# Fitting a nanobody to a mycobacterial DUF732 protein

How does a binder grip a surface that mixes exposed backbone, oily side chains and charged groups? Burying nonpolar surface is generally favorable, but any polar group buried with it gives up water and needs a new partner. That is the problem posed by a patch of helix and loop on the DUF732 domain-containing protein of Mycobacterium sp. 1245111.1.

Target sequence: MGATLTAIALQGLLWFSTPTAHADPIDDRFLAALQSRQITYKSAEAAIAAAHQVCTELGEGRTKADVAQEVIDRSGLDPYHAGYFVGASVGAYCPQFSD

Starting nanobody (VHH): QVQLQESGGGLVQAGGSLRLSCAASGRTDILKAMGWFRQAPGKEREFVAAIKLSSGITYDADSVKGRFAISRDNAKNTVYLQMNSLKPEDTAVYYCAAKRGRSLSPRTDAYDYWGQGTQVTVSS

Predicted structure:
Amino acid sequence: MGATLTAIALQGLLWFSTPTAHADPIDDRFLAALQSRQITYKSAEAAIAAAHQVCTELGEGRTKADVAQEVIDRSGLDPYHAGYFVGASVGAYCPQFSD
Amino acid sequence: QVQLQESGGGLVQAGGSLRLSCAASGRTDILKAMGWFRQAPGKEREFVAAIKLSSGITYDADSVKGRFAISRDNAKNTVYLQMNSLKPEDTAVYYCAAKRGRSLSPRTDAYDYWGQGTQVTVSS
Repeated sequence: MGATLTAIALQGLLWFSTPTAHADPIDDRFLAALQSRQITYKSAEAAIAAAHQVCTELGEGRTKADVAQEVIDRSGLDPYHAGYFVGASVGAYCPQFSD
Repeated sequence: QVQLQESGGGLVQAGGSLRLSCAASGRTDILKAMGWFRQAPGKEREFVAAIKLSSGITYDADSVKGRFAISRDNAKNTVYLQMNSLKPEDTAVYYCAAKRGRSLSPRTDAYDYWGQGTQVTVSS
């Protein structure tokens, strides 16, 4: 049963669980860095997931420029804020890719 | 302006170990990162591991994580690849690469200087 959407048995509640109950200091610092540049996001979990996606794509051999363009395309951030997002993501989760 | 010389390749039985060395010479002051790639016959050159020379931060490909370890000796301008638990699939020519930028990229086109390669053959 792949759909958590259907957990309505006996008491039929849809659960949209968020794993943010675990306060990871790295995640907190990352989110603070985004907030310092007033980068908005749908949720903390979505921002953190997008940061890990940045690291995954860099690990697959994509350039930082290409990854930043994808951030622009998916989020609507301007190029400055998209570049900042990529840099903050790398600093937090994949410093092997930092300059 | 920069020359890279690999050594330490050879024939080894599966499960064995081998240590590769790459000595950099020439204008080594411009190098910020070094790494290892490998190429098996008929395959594309693939990333193995890299290290930031100043900080020692490393990056290993998933296929070698836990088995291979990159290290450096800045006094000798040399990086090493310790290869443990070798498998026949590790058989390849191993190339040392170096770059002027600090990021540890798995892309071949990010590396400015290349060695001639050293053959590693793992027999089953």

Every structure and outcome here comes from a prediction model, and none is measured in a lab. Residues are numbered sequentially along each chain, not by an antibody scheme. Each design is compared with the parent sequence, meaning the best one so far. Mutations are always in the binder, within its loops CDR1, CDR2 and CDR3.

## The three binding loops

What do K52H in CDR2 and P106T and R107K in CDR3 do together?

Result: The design is a poorer predicted binder and is set aside. It shortens a lysine, frees a backbone constrained by proline and trades one basic group for another. The model places neither this design nor the starting nanobody reliably on the target, so contacts cannot explain the drop.

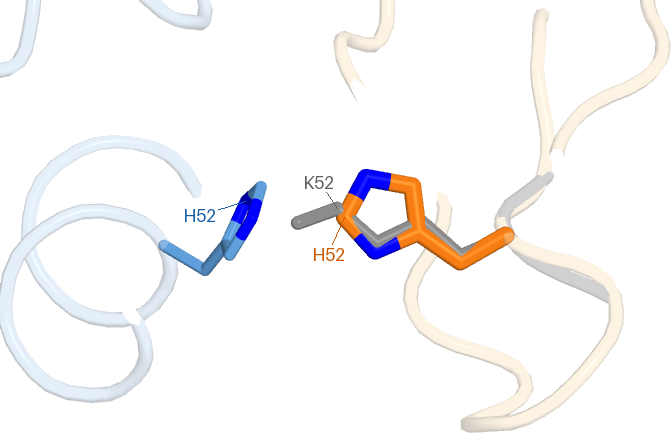
K52H near the target's own H52, with the old binder laid onto the new pose; in close-ups, old side chains are gray, new ones orange and target residues blue. Each close-up shows one of several predicted models, with close polar atoms joined by dashes; the text goes by what most predictions agree on, which may be fewer bonds.

How does T58V in CDR2 fare?

Result: Predicted affinity is about the same, and the parent sequence stays. Valine keeps threonine's branched shape, with a methyl in place of the hydroxyl. The binder's position remains uncertain with either.

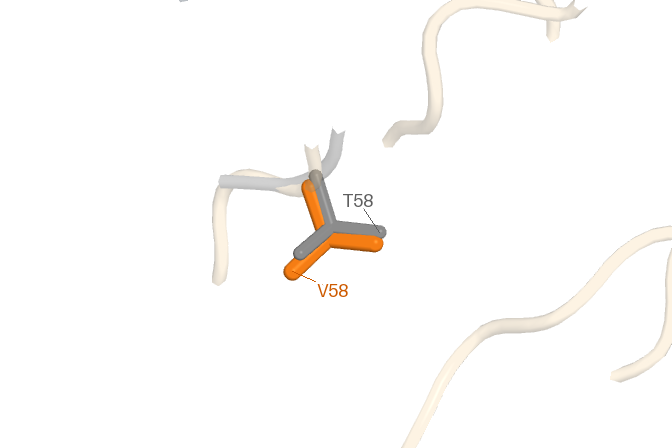
T58V, with no target residue close enough to draw.

What is the effect of K52L in CDR2?

Result: The modelled interaction gets weaker, so K52 is kept. Leucine has neither the charge nor the hydrogen-bonding tip of lysine. One of these may matter, though there is no dependable pose to show how.

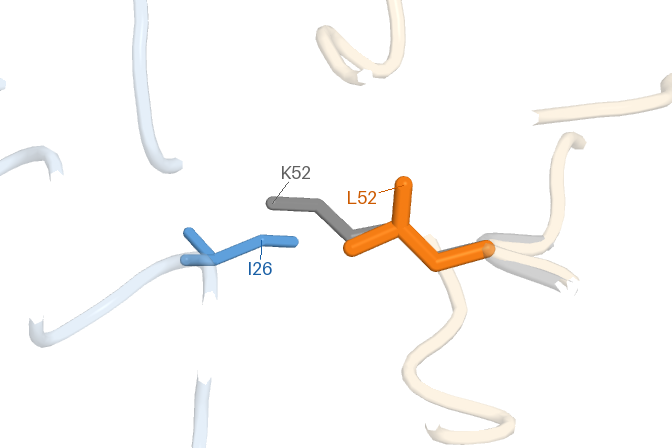
K52L near target I26, with the old binder laid onto the new pose.

What happens with Y59F in CDR2 and L104M in CDR3?

Result: This design is less likely to bind, by the model, and is dropped. One mutation removes a ring hydroxyl, and the other replaces a branched side chain with a more flexible one. No clear interface emerges, and this pair alone cannot tell us which is responsible.

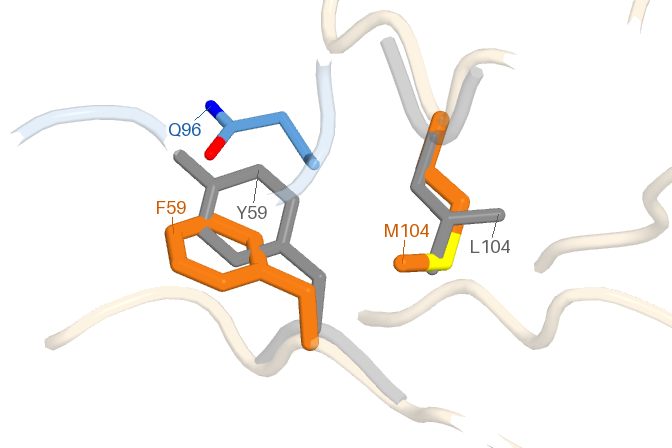
Y59F and L104M with target Q96, the old binder laid onto the new pose.

What does S103G in CDR3 do?

Result: The modelled interaction hardly changes, and S103 stays. Glycine removes the side chain and allows more backbone movement, but the model still cannot settle on a placement for the binder.

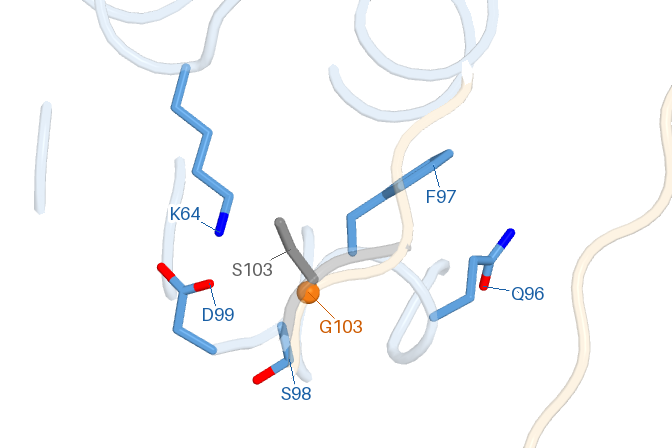
S103G with target K64, Q96, F97, S98 and D99.

How do D29S and I30S in CDR1 fare?

Result: Predicted affinity is essentially level, so neither is adopted here. The parent sequence offers no reliable contacts for comparison, and neither new serine touches the target consistently. The acid and the hydrophobic side chain they replace appear to contribute little at this stage.

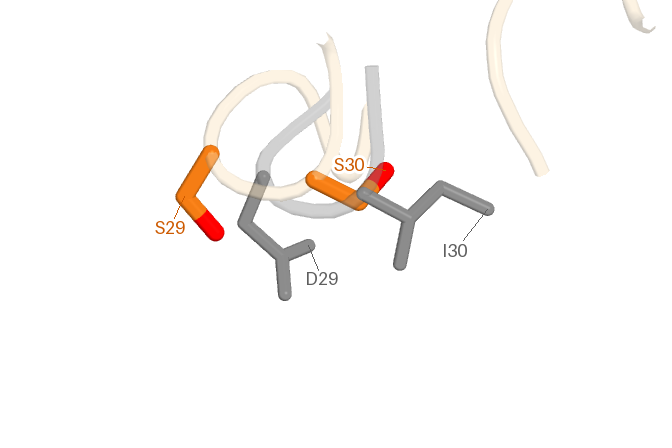
D29S and I30S, with no target residue close enough to draw.

## Binder position 59 and the CDR3 loop

What is the effect of Y59A in CDR2?

Result: The design is predicted to bind more weakly and is not kept. Alanine removes the whole aromatic ring along with its hydroxyl. The lost surface may be the reason, but both poses are too uncertain to confirm it.

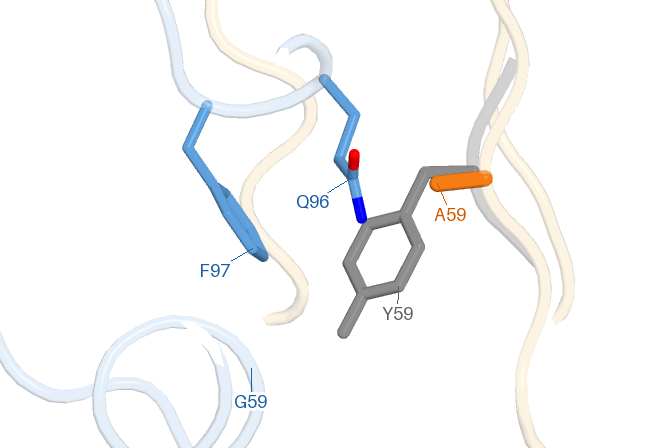
Y59A with target G59, Q96 and F97.

What do Y59N in CDR2 and R107Y in CDR3 do together?

Result: Predicted affinity is lower, and the parent sequence stands. A small amide replaces the ring at binder position 59, while a ring replaces the positive charge at 107. With the interface unresolved, either could account for the loss.

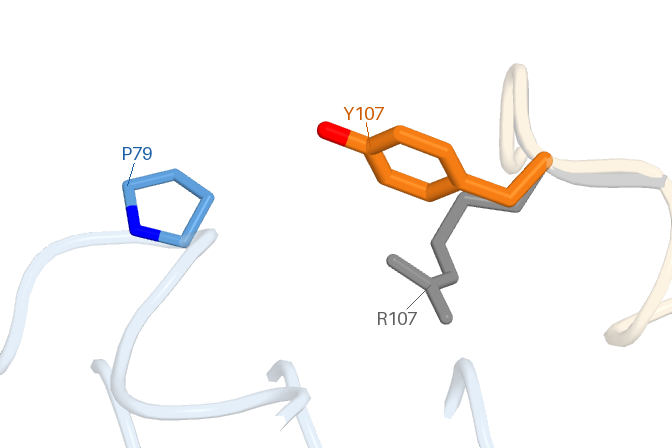
R107Y near target P79, with the old binder laid onto the new pose.

What happens with L104W and R107N in CDR3?

Result: The model finds this design less likely to bind, and it is discarded. Tryptophan is much bulkier than leucine, and asparagine lacks arginine's reach and charge. There are no trustworthy contacts to separate their effects.

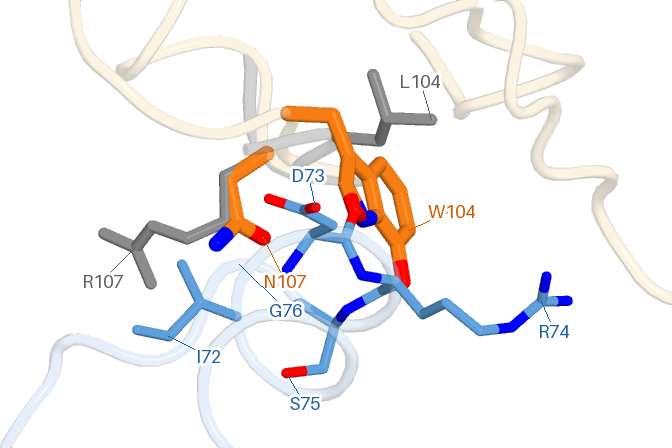
L104W and R107N near target I72, D73, R74, S75 and G76, with the old binder laid onto the new pose.

How do L104I and R107H in CDR3 fare?

Result: They make a poorer predicted binder, so the starting nanobody remains the parent sequence. Isoleucine moves the branch closer to the backbone, and histidine is shorter than arginine and mostly uncharged. The pose is again too doubtful to supply an explanation.

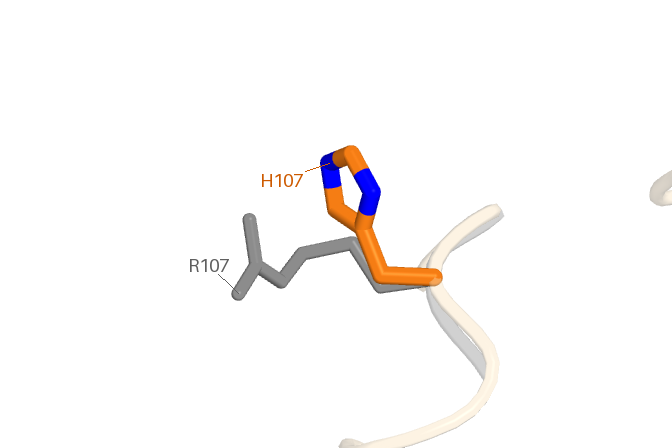
R107H, with the old binder laid onto the new pose and no target residue close enough to draw.

What does Y59F in CDR2 do on its own?

Result: The modelled interaction gets much stronger, and this design becomes the parent sequence. Where the tyrosine version has no settled position, binder F59 rests against target G59, Q96 and F97. Glycine has no side chain, so a flat ring can approach it closely, and target F97 offers a nonpolar partner. A plain ring probably suits this spot because it supplies that surface without a hydroxyl to accommodate.

The comparison also points to L104M as the harmful mutation in the earlier pairing with Y59F.

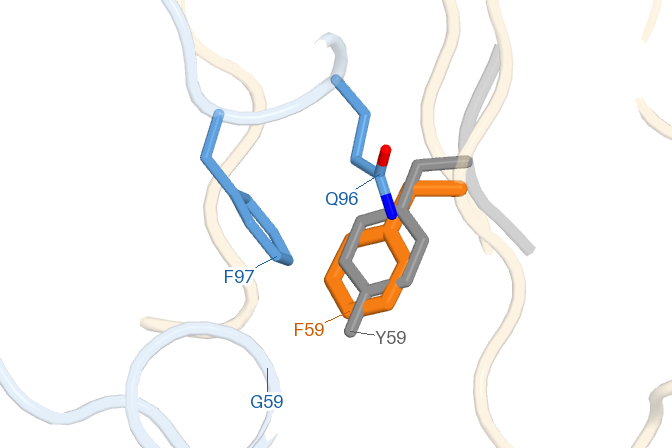
Y59F with target G59, Q96 and F97.

## CDR3 and its neighboring loops

What is the effect of I57L in CDR2 with S103N in CDR3?

Result: Predicted affinity is lower, and neither mutation is kept from this design. Binder I57 lies against target Q96, whereas leucine meets target P95 instead. Binder position 103 touches target F97 as either serine or asparagine. The shift away from Q96 is a plausible cause, although the mutations are not tested separately.

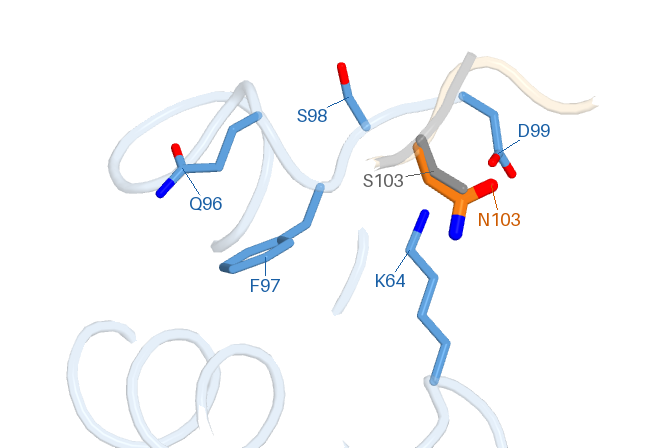
S103N with target K64, Q96, F97, S98 and D99.

What happens with S103D and L104I in CDR3?

Result: The design is predicted to bind far more weakly and is set aside. In the parent sequence, binder S103 touches target F97, while binder L104 leans on target Q96 and forms a backbone-to-backbone hydrogen bond with it. After the mutations, the pose is no longer reliable. Aspartate may sit badly beside an aromatic ring and near the acidic target D99, or isoleucine's branch may disturb the backbone pairing.

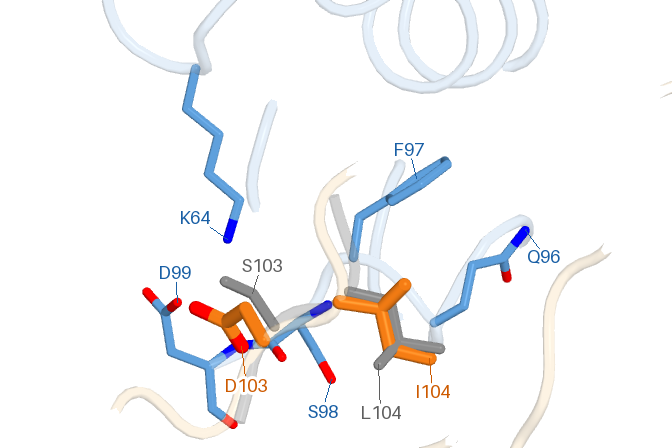
S103D and L104I with target K64, Q96, F97, S98 and D99, the variant laid onto the earlier design's pose.

How do R100D and S105T in CDR3 fare?

Result: This is a much better predicted binder, and both mutations pass into the parent sequence. Binder position 100 has no lasting contact with the target before or after. Position 105 goes from none to just grazing target F97.

The clearer gains are nearby: binder S103 now hydrogen-bonds to the backbone of target F97, and binder P106 settles against target G59. The pair may favor a loop shape that fits better, but neither mutation can be credited alone.

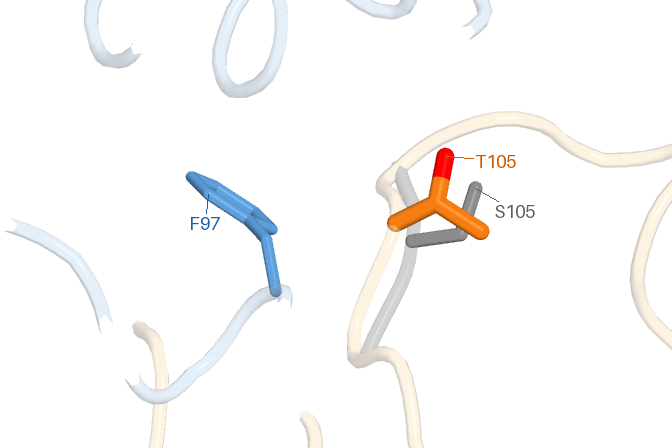
S105T with target F97.

What do I30S in CDR1 and S103N and D112Q in CDR3 do together?

Result: The design is predicted to bind more tightly and becomes the parent sequence, with all three mutations. Binder positions 30 and 112 make no regular contact with the target in either form. N103 still lies against target F97 but loses the hydrogen bond that serine makes to its backbone, so the contacts do not explain the gain.

Since S103N is tolerated here, I57L looks the likelier cause of the earlier loss, though the background differs.

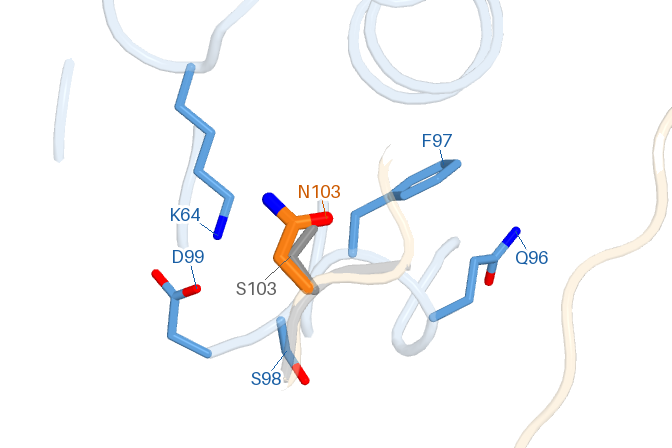
S103N with target K64, Q96, F97, S98 and D99.

## Where CDR2 and CDR3 meet the target

What happens with I57T in CDR2 and L104D in CDR3?

Result: Predicted affinity is far lower, and the parent sequence is unchanged. Binder I57 and L104 both press on target Q96, and L104 also pairs with its backbone. With smaller, polar replacements, the model loses its clear placement of the binder. The likely inference is that Q96, though polar itself, is best flanked by well-fitting hydrocarbon side chains.

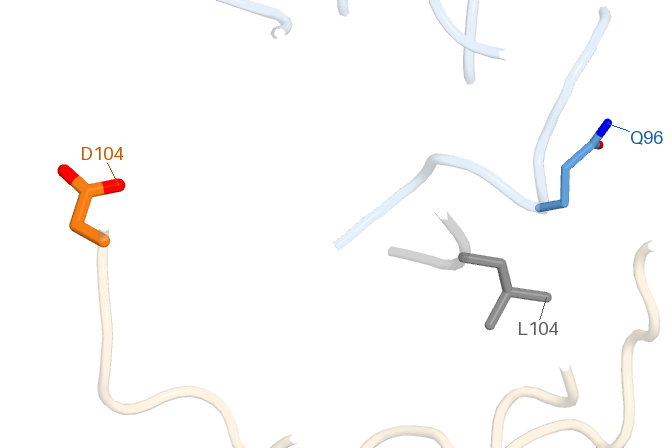
L104D with target Q96, the variant laid onto the earlier design's pose.

What is the effect of I57F and F59A in CDR2 with P106M in CDR3?

Result: By the model, this design is far less likely to bind, and it is dropped. In the parent sequence, binder I57 meets target Q96, binder F59 covers target G59, Q96 and F97, and binder P106 sits against target G59 and G61. No dependable pose survives the changes. Losing the ring at 59 fits the earlier Y59A outcome, but extra bulk at 57 or a looser backbone at 106 could also contribute.

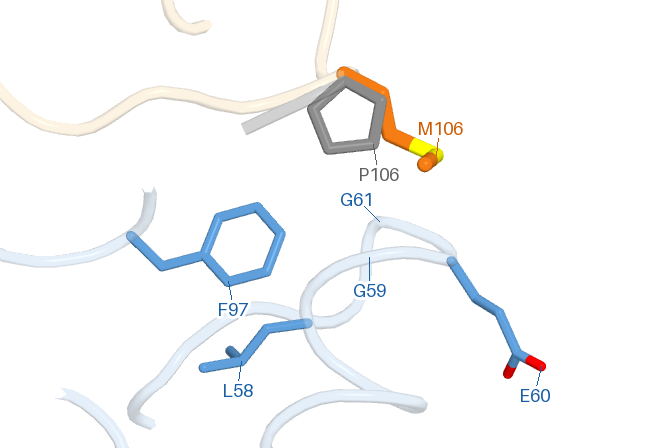
P106M with target L58, G59, E60, G61 and F97, the variant laid onto the earlier design's pose.

How do S55D and F59Y in CDR2 and T105S in CDR3 fare?

Result: The modelled interaction gets weaker, so the parent sequence stays. Binder position 55 has no persistent contact as serine or aspartate. Binder Y59 still rests on target Q96 and F97, but now hydrogen-bonds to the backbone of target G59 instead of lying against it. S105 loses threonine's light touch on target F97, and binder P106 loses contact with target G59 and G61.

The new hydrogen bond apparently does not make up for the lost packing. That agrees with the earlier preference for phenylalanine, though the three mutations are not separated here.

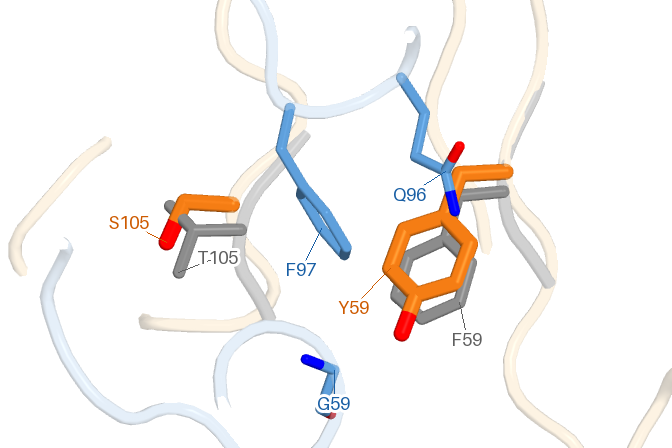
F59Y and T105S with target G59, Q96 and F97.

## The whole interface

The best design carries I30S, Y59F, R100D, S103N, S105T and D112Q. It is a far better predicted binder than the starting nanobody, and the model is confident about its interface.

Final sequence: QVQLQESGGGLVQAGGSLRLSCAASGRTDSLKAMGWFRQAPGKEREFVAAIKLSSGITFDADSVKGRFAISRDNAKNTVYLQMNSLKPEDTAVYYCAAKDGRNLTPRTDAYQYWGQGTQVTVSS

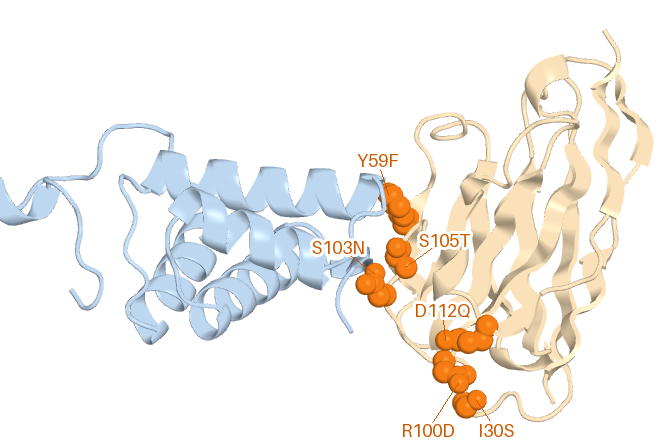
The final complex, with the target pale blue, the binder pale orange and side chains that differ from the start shown as orange spheres.

What does this target want from a binder?

The predictions favor close packing around target G59, Q96 and F97, with hydrogen bonds to the surrounding backbone. The clearest preference is for phenylalanine at binder position 59, which touches all three. Binder I57 and L104 flank target Q96 with aliphatic side chains, and L104 adds a backbone pairing. Binder P106 fits against target G59 and G61, while a small neutral residue at binder position 103, serine or asparagine, lies on target F97.

Long, basic side chains complete the modelled interface. Binder K52 rests on target Q96 and hydrogen-bonds to target S98 and to the backbone of P95 and S98. Binder R107 bonds to the backbone of target G61 and lies against G61 and T63, and binder R102 touches target D99. The predictions also favor keeping binder D100 and T105 as a pair, despite their scant direct contact.

The model disfavors tyrosine or a small residue at binder position 59, leucine at 52 and methionine at 104. Other replacements at 57, 104, 106 and 107, and aspartate at 103, appear only in combinations with lower predicted affinity, so the case against each is less certain.